# Reading an antibody interface, side chain by side chain

Let's begin with a lysine. It sits in a loop of our target, a bacterial Exodeoxyribonuclease X-like C-terminal domain-containing protein, and both chains of our antibody Fv reach it. Beside it runs a helix carrying both hydrophobic and charged side chains.

The target: MSSNGSPVTGVIDENLVIIDFGKYEGKTVEQIAELDPVFYDRLASEKENGIFAIRRHRDKTFRLYLNPLSMMDH

The starting Fv: VH: QVQLVQSGAEVKKPGASVKVSCKAFGYNFTKHVIHWVRQAPGQGLEWVGWIYPNSGATRYAQKFQGRVTMTRDTSISTAYMELSRLRSDDTAVYYCARENFIWPLTLDSWGQGTMVTVSS VL: DIQMTQSPSSVSASVGDRVTIACQASQYVGEFLNWYQQRPGKAPQLLIYKSDTLESGVPSRFSGSGSGTDFTLTINSLQPEDFATYYCQQSDSTPLTFGGGTKLEIK

Predicted complex (target, then binder):
Amino acid sequence: MSSNGSPVTGVIDENLVIIDFGKYEGKTVEQIAELDPVFYDRLASEKENGIFAIRRHRDKTFRLYLNPLSMMDH
Amino acid sequence: QVQLVQSGAEVKKPGASVKVSCKAFGYNFTKHVIHWVRQAPGQGLEWVGWIYPNSGATRYAQKFQGRVTMTRDTSISTAYMELSRLRSDDTAVYYCARENFIWPLTLDSWGQGTMVTVSS
Amino acid sequence: DIQMTQSPSSVSASVGDRVTIACQASQYVGEFLNWYQQRPGKAPQLLIYKSDTLESGVPSRFSGSGSGTDFTLTINSLQPEDFATYYCQQSDSTPLTFGGGTKLEIK
């Protein structure tokens, strides 16, 4: 299994993935890469830890949301 | 309980350096940016900079650029701030503070502070 | 840089009173405005973030409002533990900037 594409969204185009929480709710992952590179790095690093997940939306876009179970990791 | 525990008070002469530590408890140290904020006696709060422990990336306030270095040791969940070429107006309490994960630039937990006194 | 102006610099009030503290940003910060309480000799503590959202454990007598450049912190029915210094802080961009503080003293 090889990793390609975005370190945050994998094979999904970053301009199709919308943040569904926090300060940047409503922004795309692509926008975050320019607006806040540190937050982008946090998204990339926490993807492997299951902190958030991406779900398909009906308009061919995607939502990046906080995994409720991961919020128990303090 | 999230807790940030800082090293003890320091007394330094002008021209020296100081290194303050901030050990994190009760959360995953690498997930949260750590900020440093100082407060001179009887004065308000002044931002010094931040470090992201996962990558070691930093950002410093312009007035400290060239004199401050922020580092971390992820194996002991500890952040450090070193300030060089100290002068009397660097006398302050130095706080470390944890940034909220989903609300960047919001400081949701603070260390107890470290008094740094710079005197001849 | 975004300058934060707080008023008043100090206020004298009695237990049970209602106090309002104002904070003004030199440029638009949306809703990205936090309030901190600092008791004498202690570190600041987060009270309110995103202009009006109370941090966990903060009593409901505290409330925040405002957006853009003008913000207020209101404390209803002051309690003895509320006598402290209050700081606003814009959370829109770096450098982080704080208001000059409002010292709330017992009358």

Nothing here is measured: every structure and outcome is a computed prediction. HC and LC mark heavy- and light-chain residues, numbered sequentially along each chain. Each mutant is built on, and compared with, the best design so far, which we call the incumbent.

## Around the target's lysine

Our first mutant combines W to T at HC position 103 with S to Q at LC position 91. The tryptophan, in CDR-H3, lies against target G22 and K23, our lysine, while the serine, in CDR-L3, makes a backbone hydrogen bond to K23. Predicted binding is reduced, and no reliable pose emerges. Lost aromatic packing may contribute, but we cannot separate the mutations.

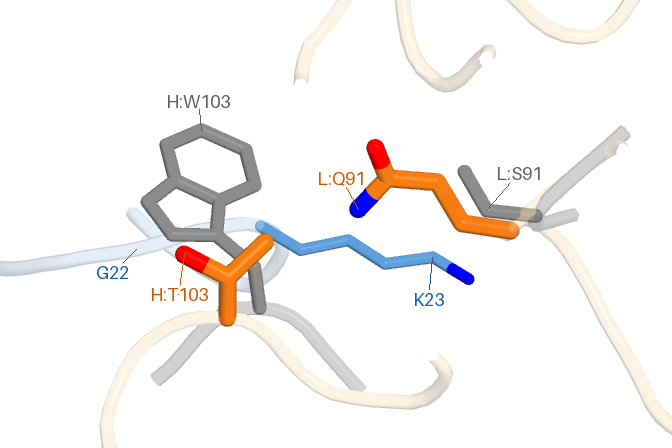
HC W to T at position 103 and LC S to Q at position 91 beside target G22 and K23, with old side chains gray, new ones orange and target residues blue. These views use one predicted model apiece and draw its polar contacts as dashes; some don't hold up in repeat predictions, and the text doesn't count them.

Now take F to Q at LC position 32, in CDR-L1, where the ring rests on target K23. This is predicted to diminish binding. The pose is uncertain, but glutamine plausibly covers the lysine's hydrocarbon stem less well.

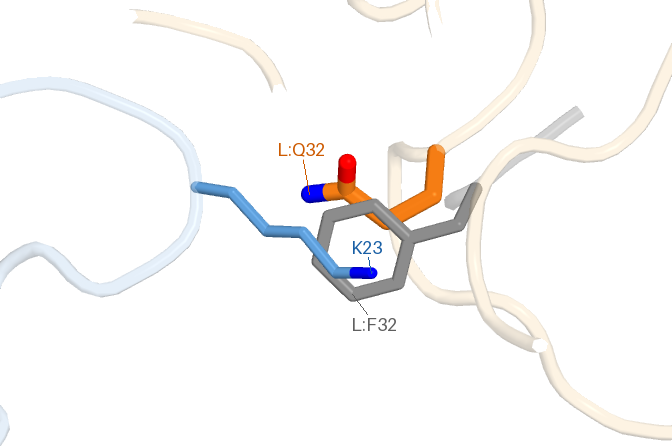
LC F to Q at position 32, with target K23.

## CDR-H2 and the helix

Across the site, we try N to R at HC position 54, where asparagine only grazes target S45. Predicted binding is greatly improved, and this mutant becomes the incumbent. Arginine lies against S45 and forms a salt bridge with target D41, so reach and positive charge probably both help. Nearby, HC K31 gains a salt bridge to target E46, and HC Y52 trades packing on target R42 for a hydrogen bond to D41.

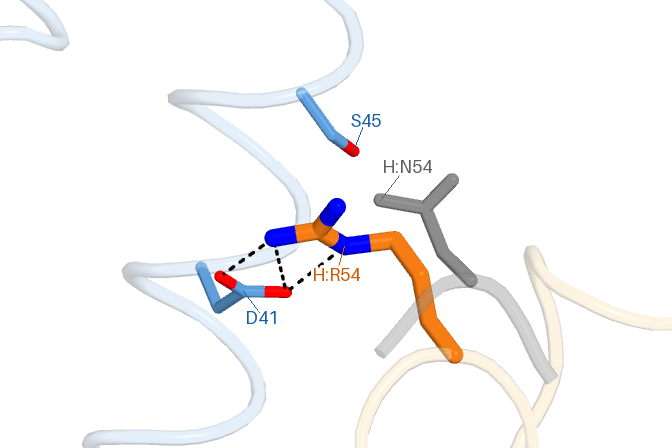
HC N to R at position 54, with target D41 and S45.

## CDR-H3 and the light-chain framework

What about W to Q at HC position 103, replacing the ring that covers target G22 and K23? Predicted binding is reduced. Glutamine hardly reaches either residue, suggesting that this loop suits a broad, flat partner.

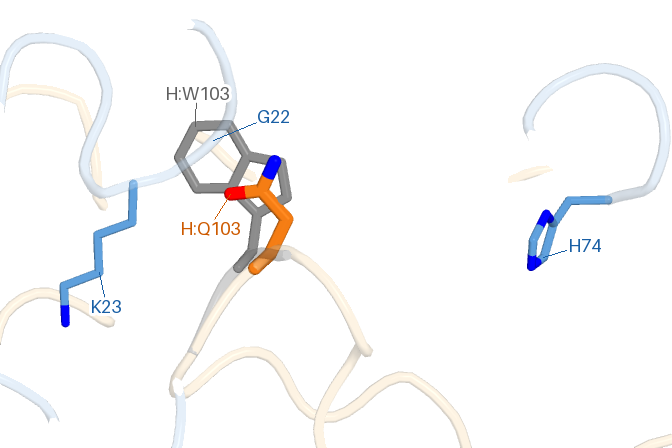
HC W to Q at position 103, with target G22, K23 and H74.

Next comes Y to D at LC position 49, a framework site without lasting target contact. The mutation is predicted to diminish binding. Aspartate makes no lasting contact either, but HC I102 loses its backbone hydrogen bond with target K23. Perhaps the tyrosine helps position CDR-H3.

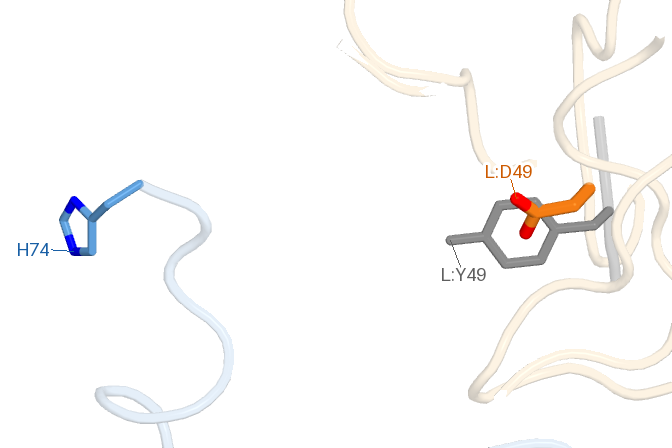
LC Y to D at position 49, with target H74.

## The charged side of the helix

Here we pair R to K at HC position 54 with N to D at HC position 100. The arginine bridges to target D41 and touches S45; the asparagine brushes target R42. Predicted binding is reduced. Yet lysine keeps the bridge and hydrogen-bonds to S45, and aspartate gains a backbone hydrogen bond to R42. HC F101 does lose contact with target F52, but the contacts offer no clear explanation.

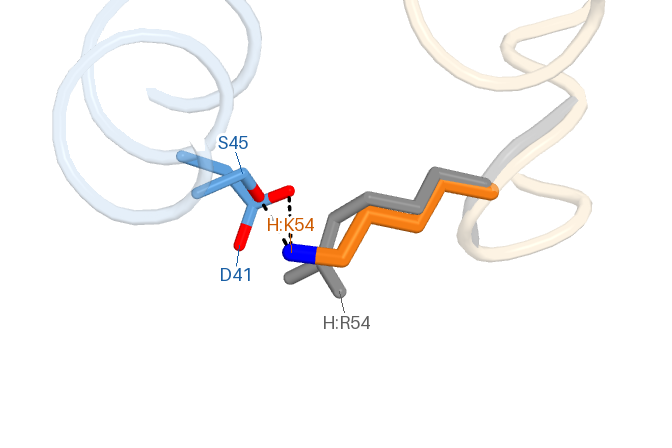
HC R to K at position 54, with target D41 and S45.

Now N to D at HC position 100, still skimming target R42, comes with T to E at LC position 94, which has no regular target partner. Predicted binding is essentially unchanged, and the incumbent stays. Neither residue gains a contact, while HC F101 leaves target F52 and HC I102 loses its backbone bond to target K23. This hints that lysine was the previous mutant's problem, without isolating it.

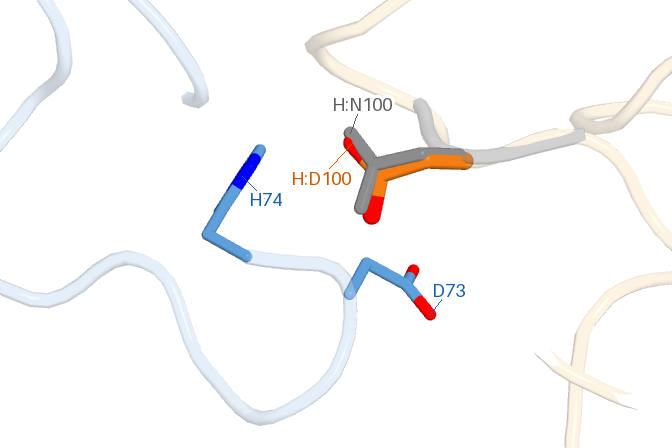
HC N to D at position 100, with target D73 and H74.

Consider K to V at HC position 31, in CDR-H1, together with W to Q at HC position 103. This lysine has a backbone hydrogen bond to target R42 and a salt bridge with E46; the tryptophan covers target G22 and K23. Predicted binding is sharply reduced. The pose shifts: valine meets target I51, glutamine keeps only G22, and HC Y52 leaves target V38 and D41. The glutamine alone costs less, so valine apparently adds to the loss, perhaps by removing the charge pair.

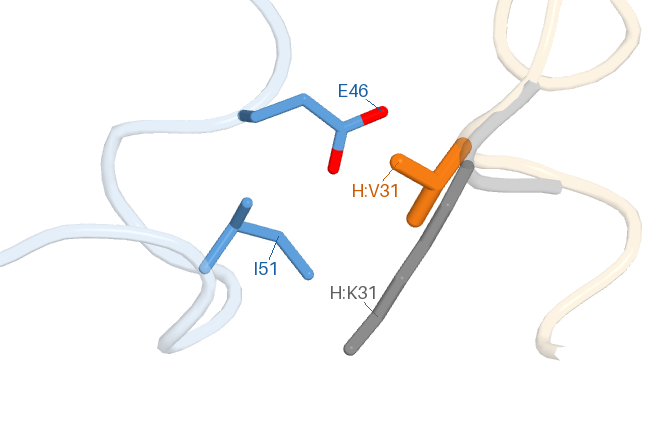
HC K to V at position 31, with target E46 and I51 and the old binder overlaid on the new pose.

## The helix and its hydrophobic neighbors

Our next mutant carries S to R at HC position 55 and F to W at HC position 101. The serine has no settled contact; the phenylalanine touches target R42, E46 and F52, with a backbone hydrogen bond to R42. The pair is predicted to boost binding, and both mutations join the incumbent.

HC R55 bridges to target D41, while HC R54 switches to target E46, which loses its bridge to HC K31. Tryptophan nestles among target F21, F39, R42, I51 and L66. Charge pairing and fuller hydrophobic packing could each contribute.

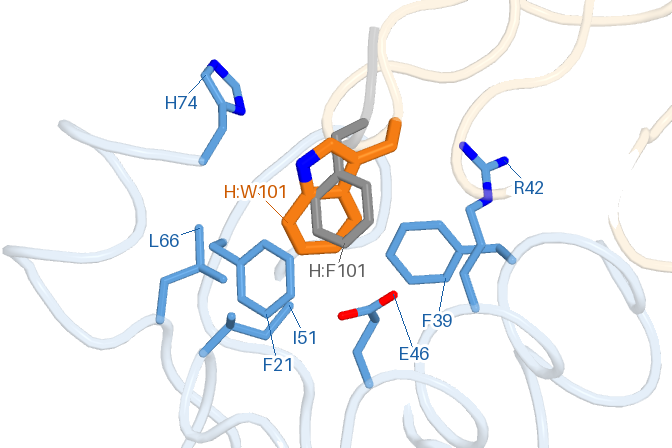
HC F to W at position 101, with target F21, F39, R42, E46, I51, L66 and H74.

From there, try R to S at HC position 54 and W to Y at HC position 101, replacing that partner of target E46 and that nestled ring. Predicted binding is greatly reduced, with no trustworthy pose. Lost charge and a smaller, more polar ring are both plausible causes.

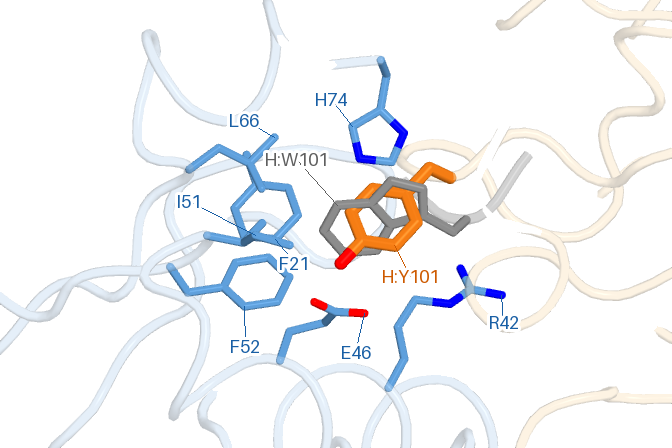
HC W to Y at position 101, with target F21, R42, E46, I51, F52, L66 and H74.

Y to F at HC position 52 alters a residue that touches target V38, D41 and R42 and hydrogen-bonds to D41. Here predicted binding is reduced. The ring keeps V38 and D41 but loses R42 and the hydrogen bond, and nearby salt bridges rearrange. The hydroxyl seems to matter.

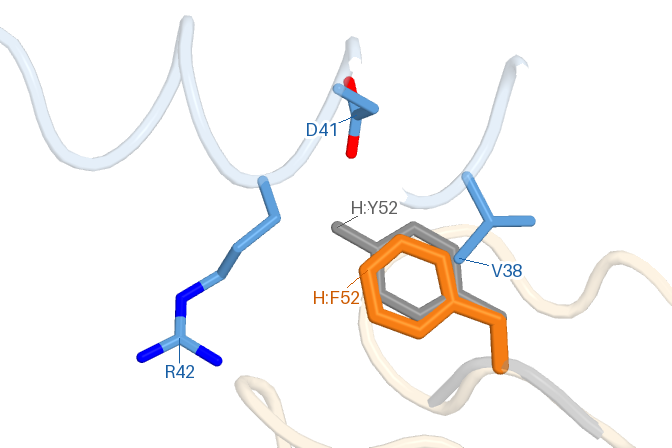
HC Y to F at position 52, with target V38, D41 and R42.

Then we have K to I at HC position 31, where lysine now leans on target E46. This is predicted to diminish binding. Isoleucine touches target E46, I51 and M71, but the pose shifts and HC Y52 again leaves V38 and D41. Like valine, it may draw the antibody toward I51 at the expense of other contacts.

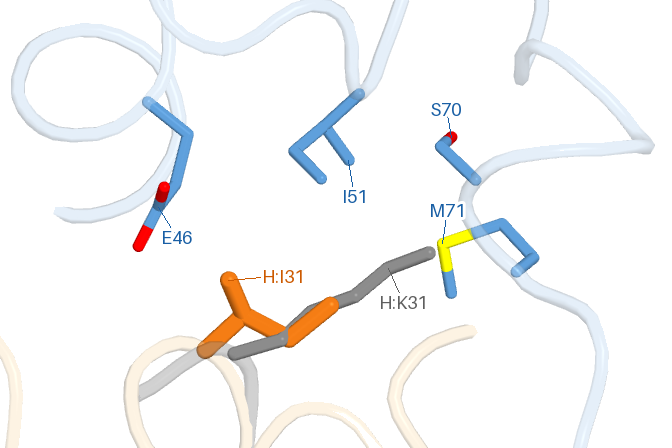
HC K to I at position 31, with target E46, I51, S70 and M71 and the old binder overlaid on the new pose.

## Between the target's loop and helix

Take I to D at HC position 102 with F to D at LC position 32. The isoleucine touches target L66 and bonds backbone to backbone with K23, which the phenylalanine flanks. Predicted binding is strongly reduced, and the pose cannot be placed reliably. Burying carboxylates here probably costs more than attraction to the lysine repays.

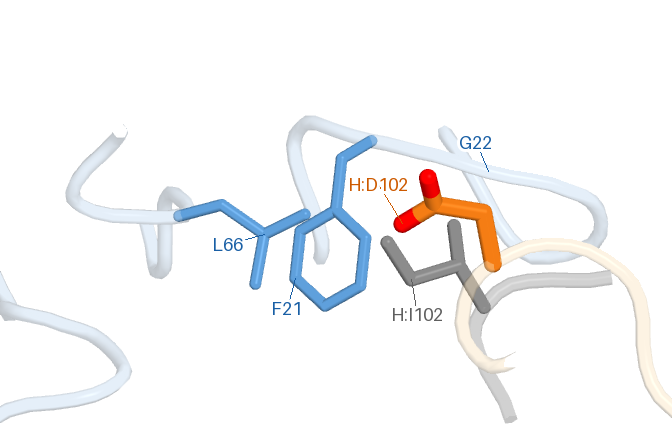
HC I to D at position 102, with target F21, G22 and L66.

Another pairing is Y to A at HC position 52, where the ring spans target V38, D41 and R42, and I to V at HC position 102, beside target K23 and L66. It is predicted to diminish binding greatly. Valine keeps the backbone bond and touches target F21 and L66, whereas alanine scarcely reaches V38. The missing ring is the likelier cause, though neither mutation is tested alone.

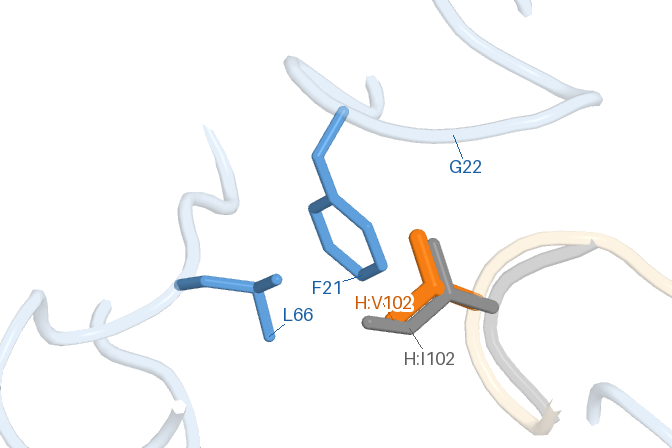
HC I to V at position 102, with target F21, G22 and L66.

Now consider A to L at HC position 57 and T to I at LC position 53, in CDR-H2 and CDR-L2. Neither old residue holds a target contact. Predicted binding is improved, and the incumbent takes both. Leucine just brushes target V38, and isoleucine makes no lasting contact. Elsewhere, HC K31 regains its bridge to target E46, HC R54 returns to D41, and HC I102 touches F21. The effect may be indirect; the contacts don't settle it.

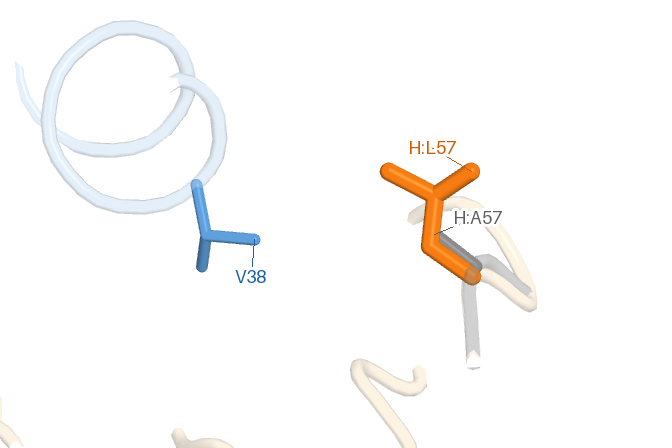
HC A to L at position 57, with target V38.

With W to G at HC position 103, we revisit the ring over target G22 and K23. Predicted binding is greatly reduced. Glycine holds no contact, and its neighbors suffer: HC W101 loses target F21, HC I102 its backbone bond to K23, and HC P104 its contact with target Y24. The tryptophan probably steadies CDR-H3 as well as packing.

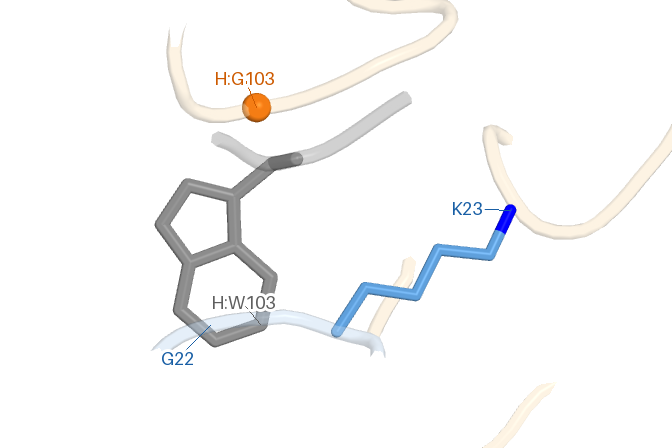
HC W to G at position 103, with target G22 and K23.

## The whole interface

Our best design carries the HC mutations N to R at position 54, S to R at 55, A to L at 57 and F to W at 101, plus T to I at LC position 53. Its modelled interface is confident, and predicted binding is greatly improved over the start.

Its sequence: VH: QVQLVQSGAEVKKPGASVKVSCKAFGYNFTKHVIHWVRQAPGQGLEWVGWIYPRRGLTRYAQKFQGRVTMTRDTSISTAYMELSRLRSDDTAVYYCARENWIWPLTLDSWGQGTMVTVSS VL: DIQMTQSPSSVSASVGDRVTIACQASQYVGEFLNWYQQRPGKAPQLLIYKSDILESGVPSRFSGSGSGTDFTLTINSLQPEDFATYYCQQSDSTPLTFGGGTKLEIK

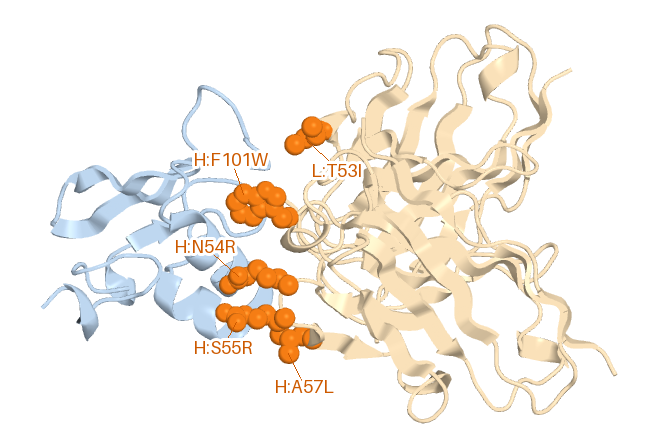
The final complex, with the target pale blue, the binder pale orange and side chains that differ from the start as orange spheres.

So what does this target want? Around its K23, the predictions favor aromatic rings at HC 103 and LC 32, with backbone hydrogen bonds from HC 102, LC 91 and LC 92. Against its F21 and L66, they favor tryptophan at HC 101 and a branched hydrophobic residue at HC 102. Along its helix, they favor HC W50 and Y52 over V38, with the tyrosine's hydroxyl intact, arginines at HC 54 and 55 facing D41, and lysine at HC 31 facing E46.

They argue against shrinking the rings at HC 52 and 103, making HC 31 hydrophobic, or placing aspartate at HC 102 and LC 32 together, or at LC 49.